The target is a bacterial ribonuclease related to colicin E5, or possibly one domain of it, and the binder is a nanobody. Residues are numbered sequentially along each chain, not by an antibody scheme.

Target: MGGVTKRVTTQFEKKIEKQMGKRGWDKDSVNSTIESPHKTVSTRDTRWNSDGTRRDEPATAYIREDGHYVVRNDNDGTIVQISNLNKADWRSPFE

Starting design: EVQLVESGGGLVQAGGSLRLSCVASGISISNDELAWYRQPPGNERDWVATISPVGTAYADSVKGRFTVSRDNAKNTLYLQMNSLEPEDTATYYCWDQNEDIWGQGTLVTVSS

A model of the two together, with the target as the first chain:
Amino acid sequence: MGGVTKRVTTQFEKKIEKQMGKRGWDKDSVNSTIESPHKTVSTRDTRWNSDGTRRDEPATAYIREDGHYVVRNDNDGTIVQISNLNKADWRSPFE
Amino acid sequence: EVQLVESGGGLVQAGGSLRLSCVASGISISNDELAWYRQPPGNERDWVATISPVGTAYADSVKGRFTVSRDNAKNTLYLQMNSLEPEDTATYYCWDQNEDIWGQGTLVTVSS
Repeated sequence: MGGVTKRVTTQFEKKIEKQMGKRGWDKDSVNSTIESPHKTVSTRDTRWNSDGTRRDEPATAYIREDGHYVVRNDNDGTIVQISNLNKADWRSPFE
Repeated sequence: EVQLVESGGGLVQAGGSLRLSCVASGISISNDELAWYRQPPGNERDWVATISPVGTAYADSVKGRFTVSRDNAKNTLYLQMNSLEPEDTATYYCWDQNEDIWGQGTLVTVSS
């Protein structure tokens, strides 16, 4: 309990904020999933930047018991992808 | 108008290959979550493959035989299908999950 371990702060970019409402998420439910996942899977963030370059950075999928998930970039805390809670036929790439 | 249009389907012998294309217009598909689904005759639509910034995933029945990819400059999603089997016979659909838009489908028939 002595040292402070800095954690990456979750960042919600405009695209993700727009998607959250459509997909049934809010900031509290995203944060709860990251804090208390059923399981986690290591993955990569390969998003294209606006300058045309492509990321290749570590990311983590935080997966709920029902299989829905949030993916966060481990380096900068940006949310890369969220599953759609409003789609019964959503397929997770992590199963 | 926003559209996804699949092409590249046709009749092929078992063991053969096809490449399907899904061209998007009216939207950019860069960094979108894109998927291929298929509907075999008389059956429900089944998931085939997904591509997104967090990687690719494949249904077990197609792993090692199918490859999903995208070309952002052409605003196009691809499905390379190798070692085709009669069980792969289906109408193949592309889906942009971000926009919740489906294409019209392209028929693939694999003969014995």

In the starting design, CDR1 forms salt bridges from D32 and E33 to the target's helical K15 and R23, respectively, while N31 lies against target R47 and W48. In CDR2, S52 hydrogen-bonds to target Q81, the backbones of P53 and V54 bond to target T46 and T43, and V54 rests on target V71, V80, Q81 and F94. Framework W47, CDR2 A57, and CDR3 W95 and Q97 cover the target loop spanning K87 to F94.

All structures and binding changes described here are computed predictions, not measurements. Each round modifies the parent, the best design up to that point.

## Round 1: position 52

Substituting S to V at position 52 in CDR2 is expected to weaken binding greatly. Serine hydrogen-bonds to target Q81, which valine's side chain cannot do. The variant has no reliable pose, so the cause remains uncertain.

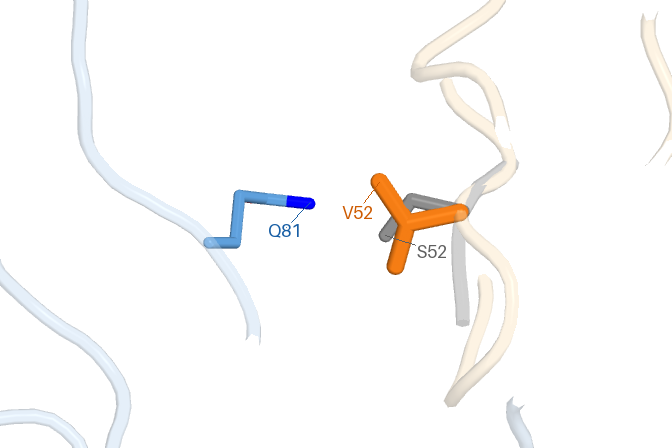
S to V at position 52, overlaid on the parent's pose near target Q81, with the old side chain gray, the new one orange and target residues blue. The close-ups each come from a single predicted structure, whose polar contacts are dashed; the text follows the consensus of the predictions, so the two can differ.

## Round 2: positions 53 and 98

Substituting P to K at position 53 (CDR2) and N to R at position 98 (CDR3) renders the binder far less potent in the prediction. P53 lies against target R47, and N98 grazes target K15, Q19 and R23. Both new positive charges could be repelled there, but no dependable pose emerges to show it.

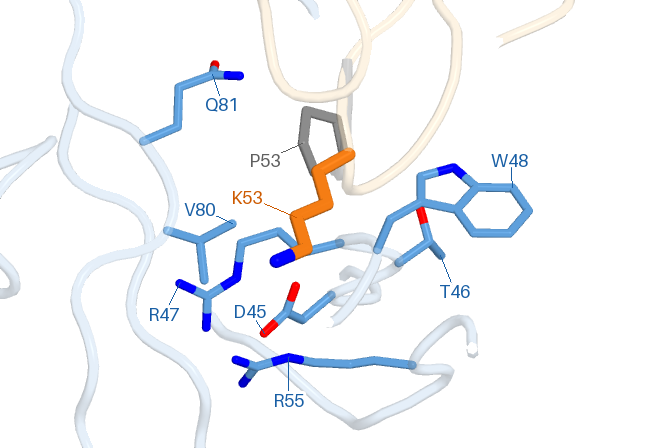
P to K at position 53, overlaid on the parent's pose near target T46, R47 and W48.

## Round 3: position 53

Judged against the parent, P to D at position 53 confers sharply diminished predicted binding. Again the binder cannot be placed with confidence. Since both charges fare badly, proline's value may lie in shaping the backbone that bonds to target T46.

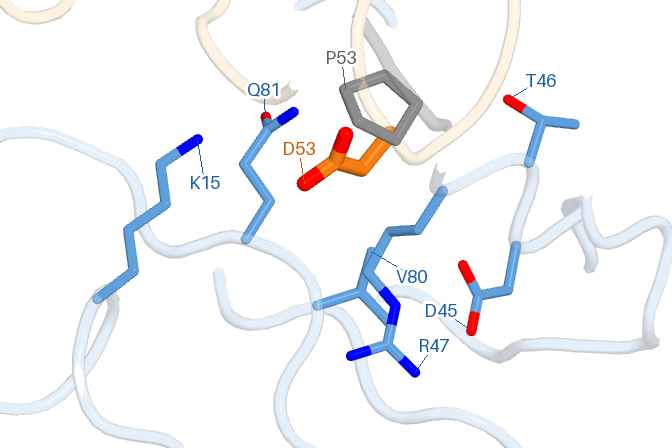
P to D at position 53, with target T46, R47, V80 and Q81.

## Round 4: positions 33 and 53

Swapped into the parent, E to Q at position 33 (CDR1) and P to Y at position 53 impair modelled binding. Q33 gives up the salt bridge to target R23 for hydrogen bonds to target Y69, Q81 and the R91 backbone. Y53 keeps the bonds to target T46 and reaches V80 and Q81, while binder S52 loses its bond to Q81. The added contacts apparently fail to compensate, and the starting design remains the parent.

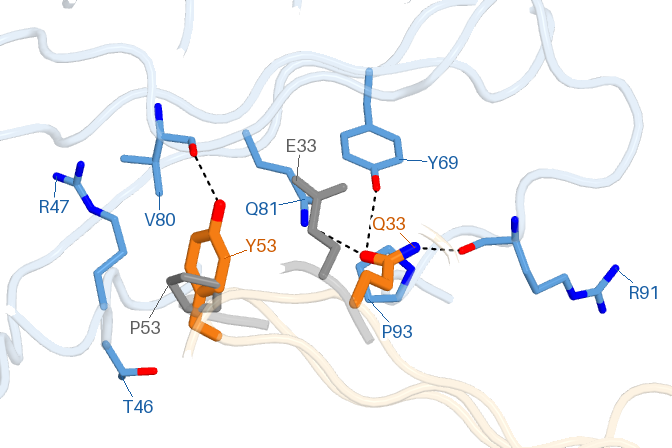
P to Y at position 53 and E to Q at position 33, with target T46, R47, Y69 and Q81.

## Round 5: position 55

With G to I at position 55 in CDR2, predicted binding comes out stronger than for the parent. Glycine makes no persistent contact, whereas isoleucine sits against target P93 and F94, plausibly burying nonpolar surface.

The pose also shifts. Binder E33 trades target R23 for a hydrogen bond to Y69, framework Y37 bonds to the target's R91 backbone, and T50 meets target P93. Binder S52 releases target Q81, and V54 leaves target F94. This variant becomes the parent.

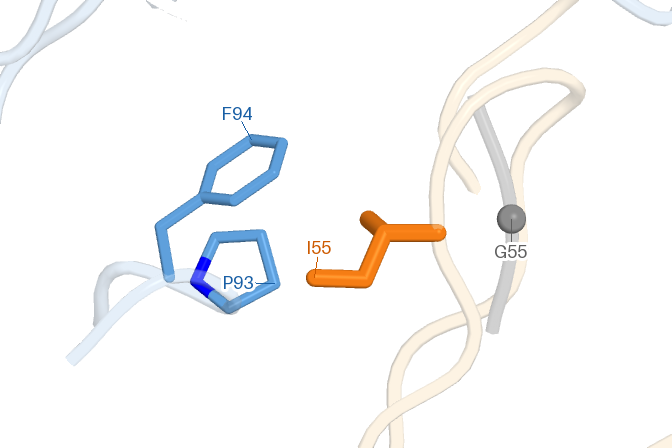
G to I at position 55, with target P93 and F94.

## Round 6: position 52

S to V at position 52, now alongside I55, is computed to give much weaker binding. Serine has no lasting target contact in this parent, so a lost hydroxyl bond cannot explain both valine results. Valine touches target Q81, while neighbouring P53 loses its backbone-to-backbone bond with target T46, suggesting that the branched side chain disturbs CDR2.

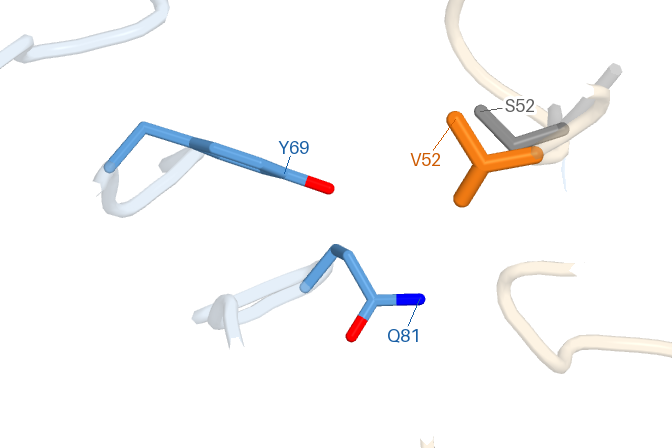
S to V at position 52, with target Y69 and Q81.

## Round 7: positions 53 and 98

Substituting P to L at position 53 and N to D at position 98 is expected to weaken binding greatly. D98 keeps asparagine's hydrogen bond to target Q81 and adds salt bridges to K15 and R23. L53, however, loses the bonds to target T46 and only brushes R44 and V80. The missing proline is the likelier cause, although the substitutions are not separated.

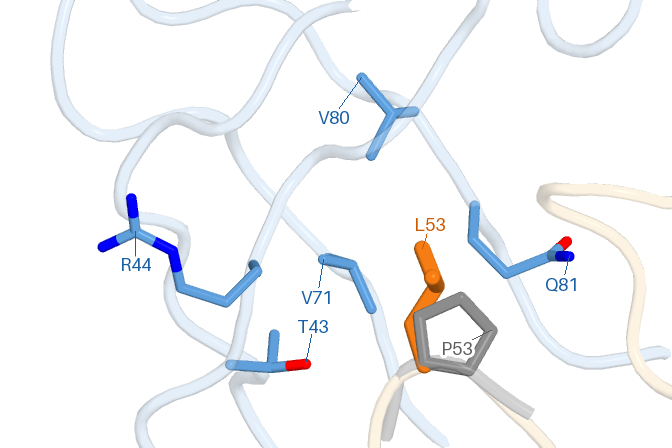
P to L at position 53, with the old binder overlaid on the new pose near target R44, V80 and Q81.

## Round 8: positions 55 and 98

Substituting I to G at position 55 and N to Y at position 98 renders the modelled binder far less potent. Glycine forfeits the packing against target P93 and F94. Y98 lies along target K15, Q19 and R23 but lacks the bond to Q81. The pose shifts, undoing the contacts that binder E33, Y37 and T50 gained in round 5. Both substitutions may contribute.

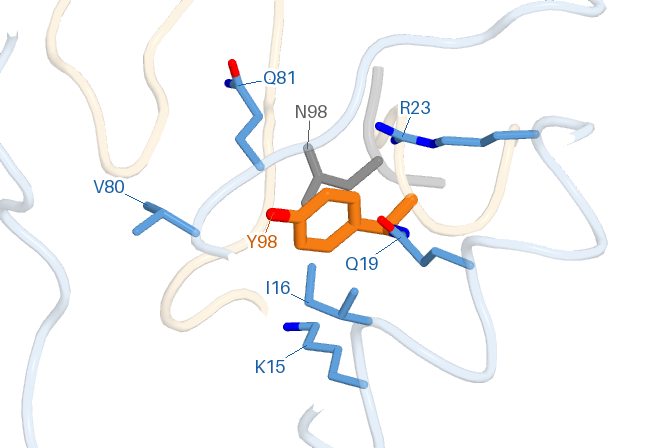
N to Y at position 98, with target K15, Q19, R23 and Q81.

## Round 9: positions 31 and 98

Judged against the parent, N to E at position 31 (CDR1) with N to Q at position 98 confers greatly diminished predicted binding. E31 forms a salt bridge to target K15 but abandons R47 and the W48 backbone. Q98 still touches target R23, without hydrogen bonds to it or Q81. The shorter asparagines may fit these polar sites better.

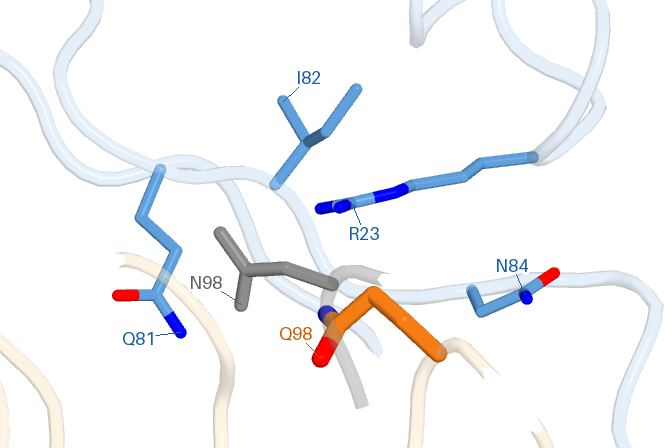
N to Q at position 98, with target R23, Q81, I82 and N84.

## Round 10: position 30

Swapped into the parent, S to M at position 30 in CDR1 boosts predicted binding. Serine scarcely reaches target W48, whereas methionine rests against it. A flexible, nonpolar side chain suits an indole ring, which probably explains the gain. M30 is carried forward.

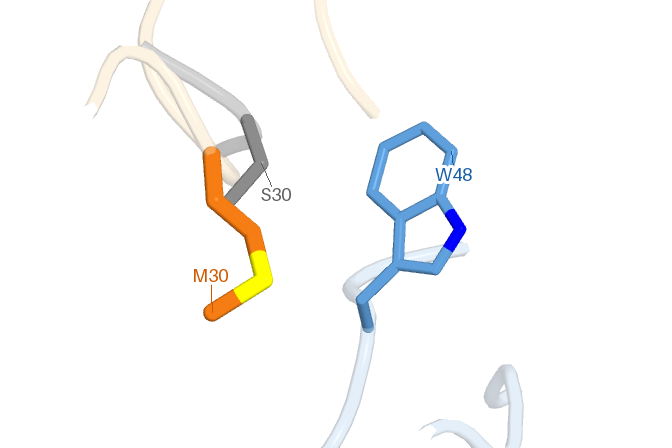
S to M at position 30, with target W48.

## Round 11: positions 54 and 98

With V to Q at position 54 (CDR2) and N to D at position 98, modelled binding comes out stronger than for the parent. Q54 preserves valine's backbone bond to target T43 and its packing against V71 and V80. D98 keeps the bond to target Q81 and gains salt bridges to K15 and R23, while its backbone and binder E99 both bond to target Q19.

Charge pairing with the basic helix is a plausible explanation, though neither substitution is tested alone. Both enter the parent.

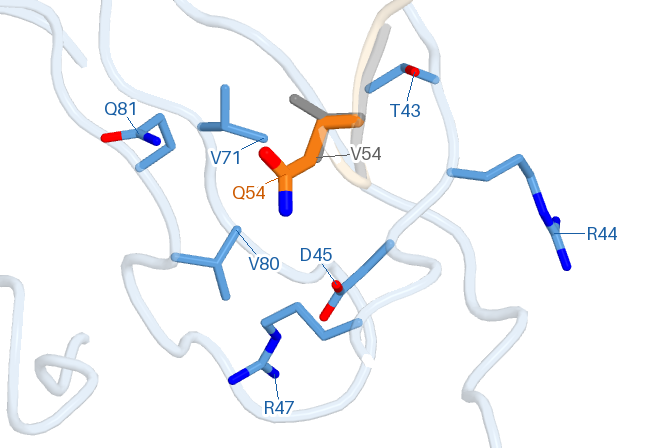
V to Q at position 54, with target T43, V71 and V80.

## Round 12: positions 50 and 98

T to A at position 50 (CDR2) with D to F at position 98 is computed to give weaker binding. Alanine retains little of threonine's contact with target P93, which binder W47 also leaves. F98 spreads across target K15, I16, Q19, R23 and I82, but sacrifices both salt bridges and the Q81 bond. Broader packing seems not to offset these combined losses.

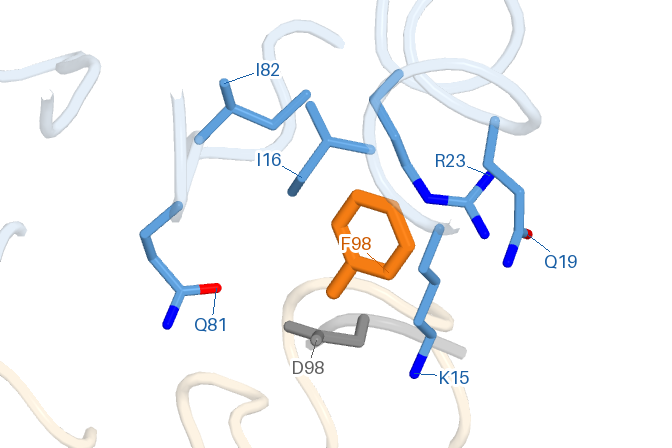
D to F at position 98, with target K15, I16, Q19, R23 and I82.

## Round 13: positions 55 and 95

Substituting I to V at position 55 and W to S at position 95 (CDR3) is expected to weaken binding greatly. V55 still meets target P93 and F94. S95 loses tryptophan's contacts with target K87 and W90, and nearby binder Q97 detaches from target I82 and S83. Removing the large ring is probably the costlier change.

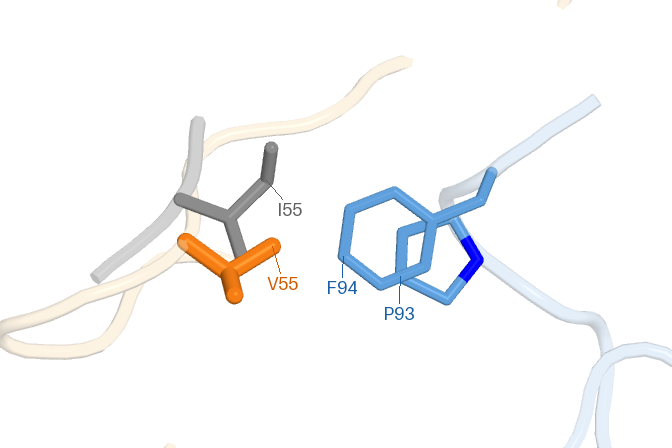
I to V at position 55, with target P93 and F94.

## Round 14: positions 54 and 99

Substituting Q to R at position 54 and E to Q at position 99 (CDR3) renders the binder far less potent in the prediction. Arginine replaces a residue fitted against target V71 and V80, and glutamine cannot keep E99's salt bridge to target K15. Added positive charge may suit this basic surface poorly, but no trustworthy pose is available.

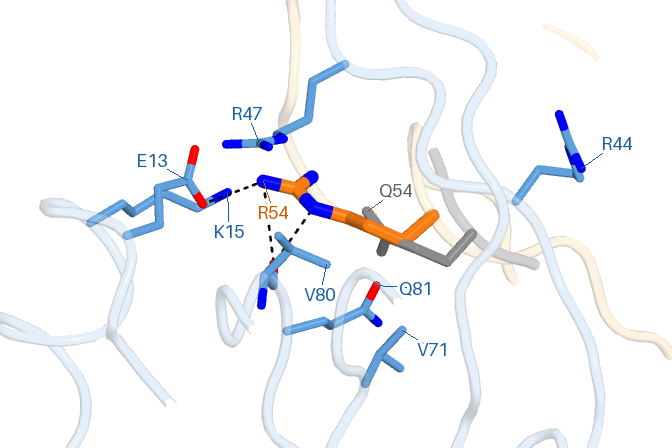
Q to R at position 54, overlaid on the parent's pose near target R44, R47, V71 and V80.

## Round 15: positions 99 and 100

Judged against the parent, E to Y at position 99 with D to E at position 100, both in CDR3, confers diminished predicted binding. Y99 loses the links to target K15 and Q19. E100 exchanges a salt bridge with target K87 for contact with K22 and a hydrogen bond to N84, and binder W95 leaves target W90. The two lost charge pairs may account for the decline.

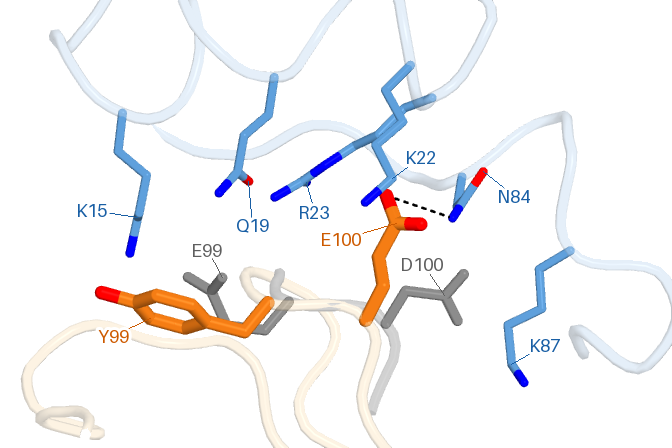
D to E at position 100 and E to Y at position 99, with target K15, Q19, K22, N84 and K87.

## Round 16: positions 30 and 97

Swapped into the parent, M to N at position 30 and Q to T at position 97 (CDR3) boost modelled binding. N30 gives up the contact with target W48. T97 leaves target I82 and S83 to pack against W90. Binder E33 gains a hydrogen bond to target W90, Y37 to the target's D89 backbone, and the D98 backbone to target N84.

Closer seating on this target loop may outweigh the loss at W48, though neither substitution can be credited alone. Both are retained.

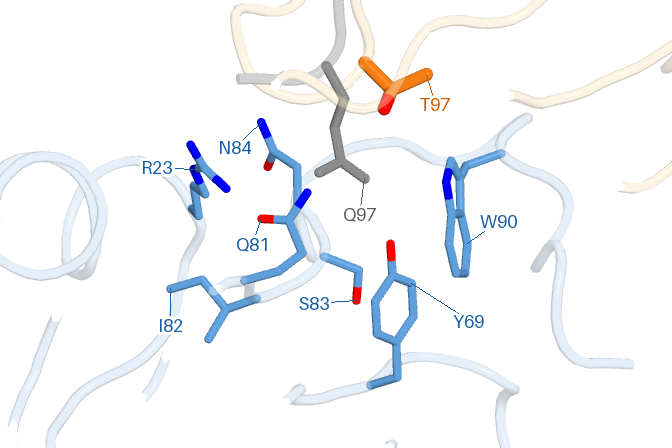
Q to T at position 97, with target I82, S83, N84 and W90.

## Round 17: position 97

With T to A at position 97, predicted binding comes out far weaker than for the parent. Alanine loses target W90 and only skims N84. Binder D98 regains a salt bridge to target K15 but loses its backbone bond to N84. This single substitution suggests that threonine's fit against W90 supports the neighbouring CDR3 contacts.

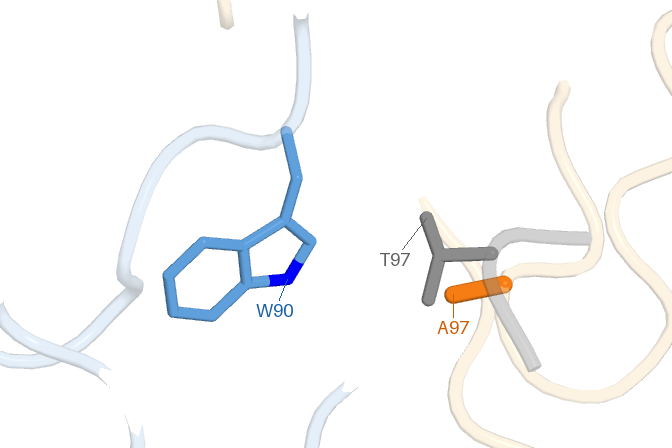
T to A at position 97, with target W90.

## Final design and target preferences

The best design comes from round 16. It carries N30, Q54, I55, T97 and D98, has a confidently modelled interface, and is predicted to bind far better than the starting design.

Final design: EVQLVESGGGLVQAGGSLRLSCVASGISINNDELAWYRQPPGNERDWVATISPQITAYADSVKGRFTVSRDNAKNTLYLQMNSLEPEDTATYYCWDTDEDIWGQGTLVTVSS

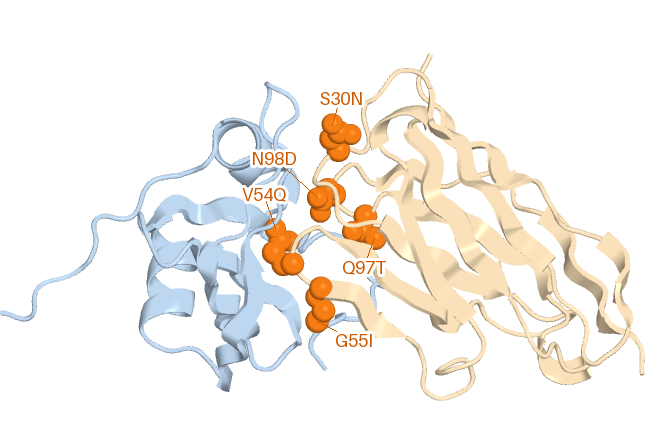
The final complex, with the target pale blue, the binder pale orange and side chains that differ from the start as orange spheres.

The predictions favor covering the target's K87 to F94 loop with close packing: a nonpolar, branched residue such as binder I55 against P93 and F94, a large aromatic W95 against K87 and W90, and a compact T97 against W90. Binder E33 and Y37 add hydrogen bonds there. Along the target's K15, Q19 and R23 helix, they favor acidic binder residues at 32, 98 and 99, although position 32 is never varied and the other two change only in pairs with other sites.

In CDR2, they favor S52 followed by P53, whose backbone bonds to target T46, with glutamine or valine at 54. In CDR1, N31 suits target R47 and W48, while methionine at 30 helps in one parent but is absent from the best design.

The predictions argue against valine at 52, replacing P53, and trimming 55 to glycine, 95 to serine or 97 to alanine. Variants that add positive charge or place aromatics at 98 or 99 also fare worse, though these results all come from paired substitutions.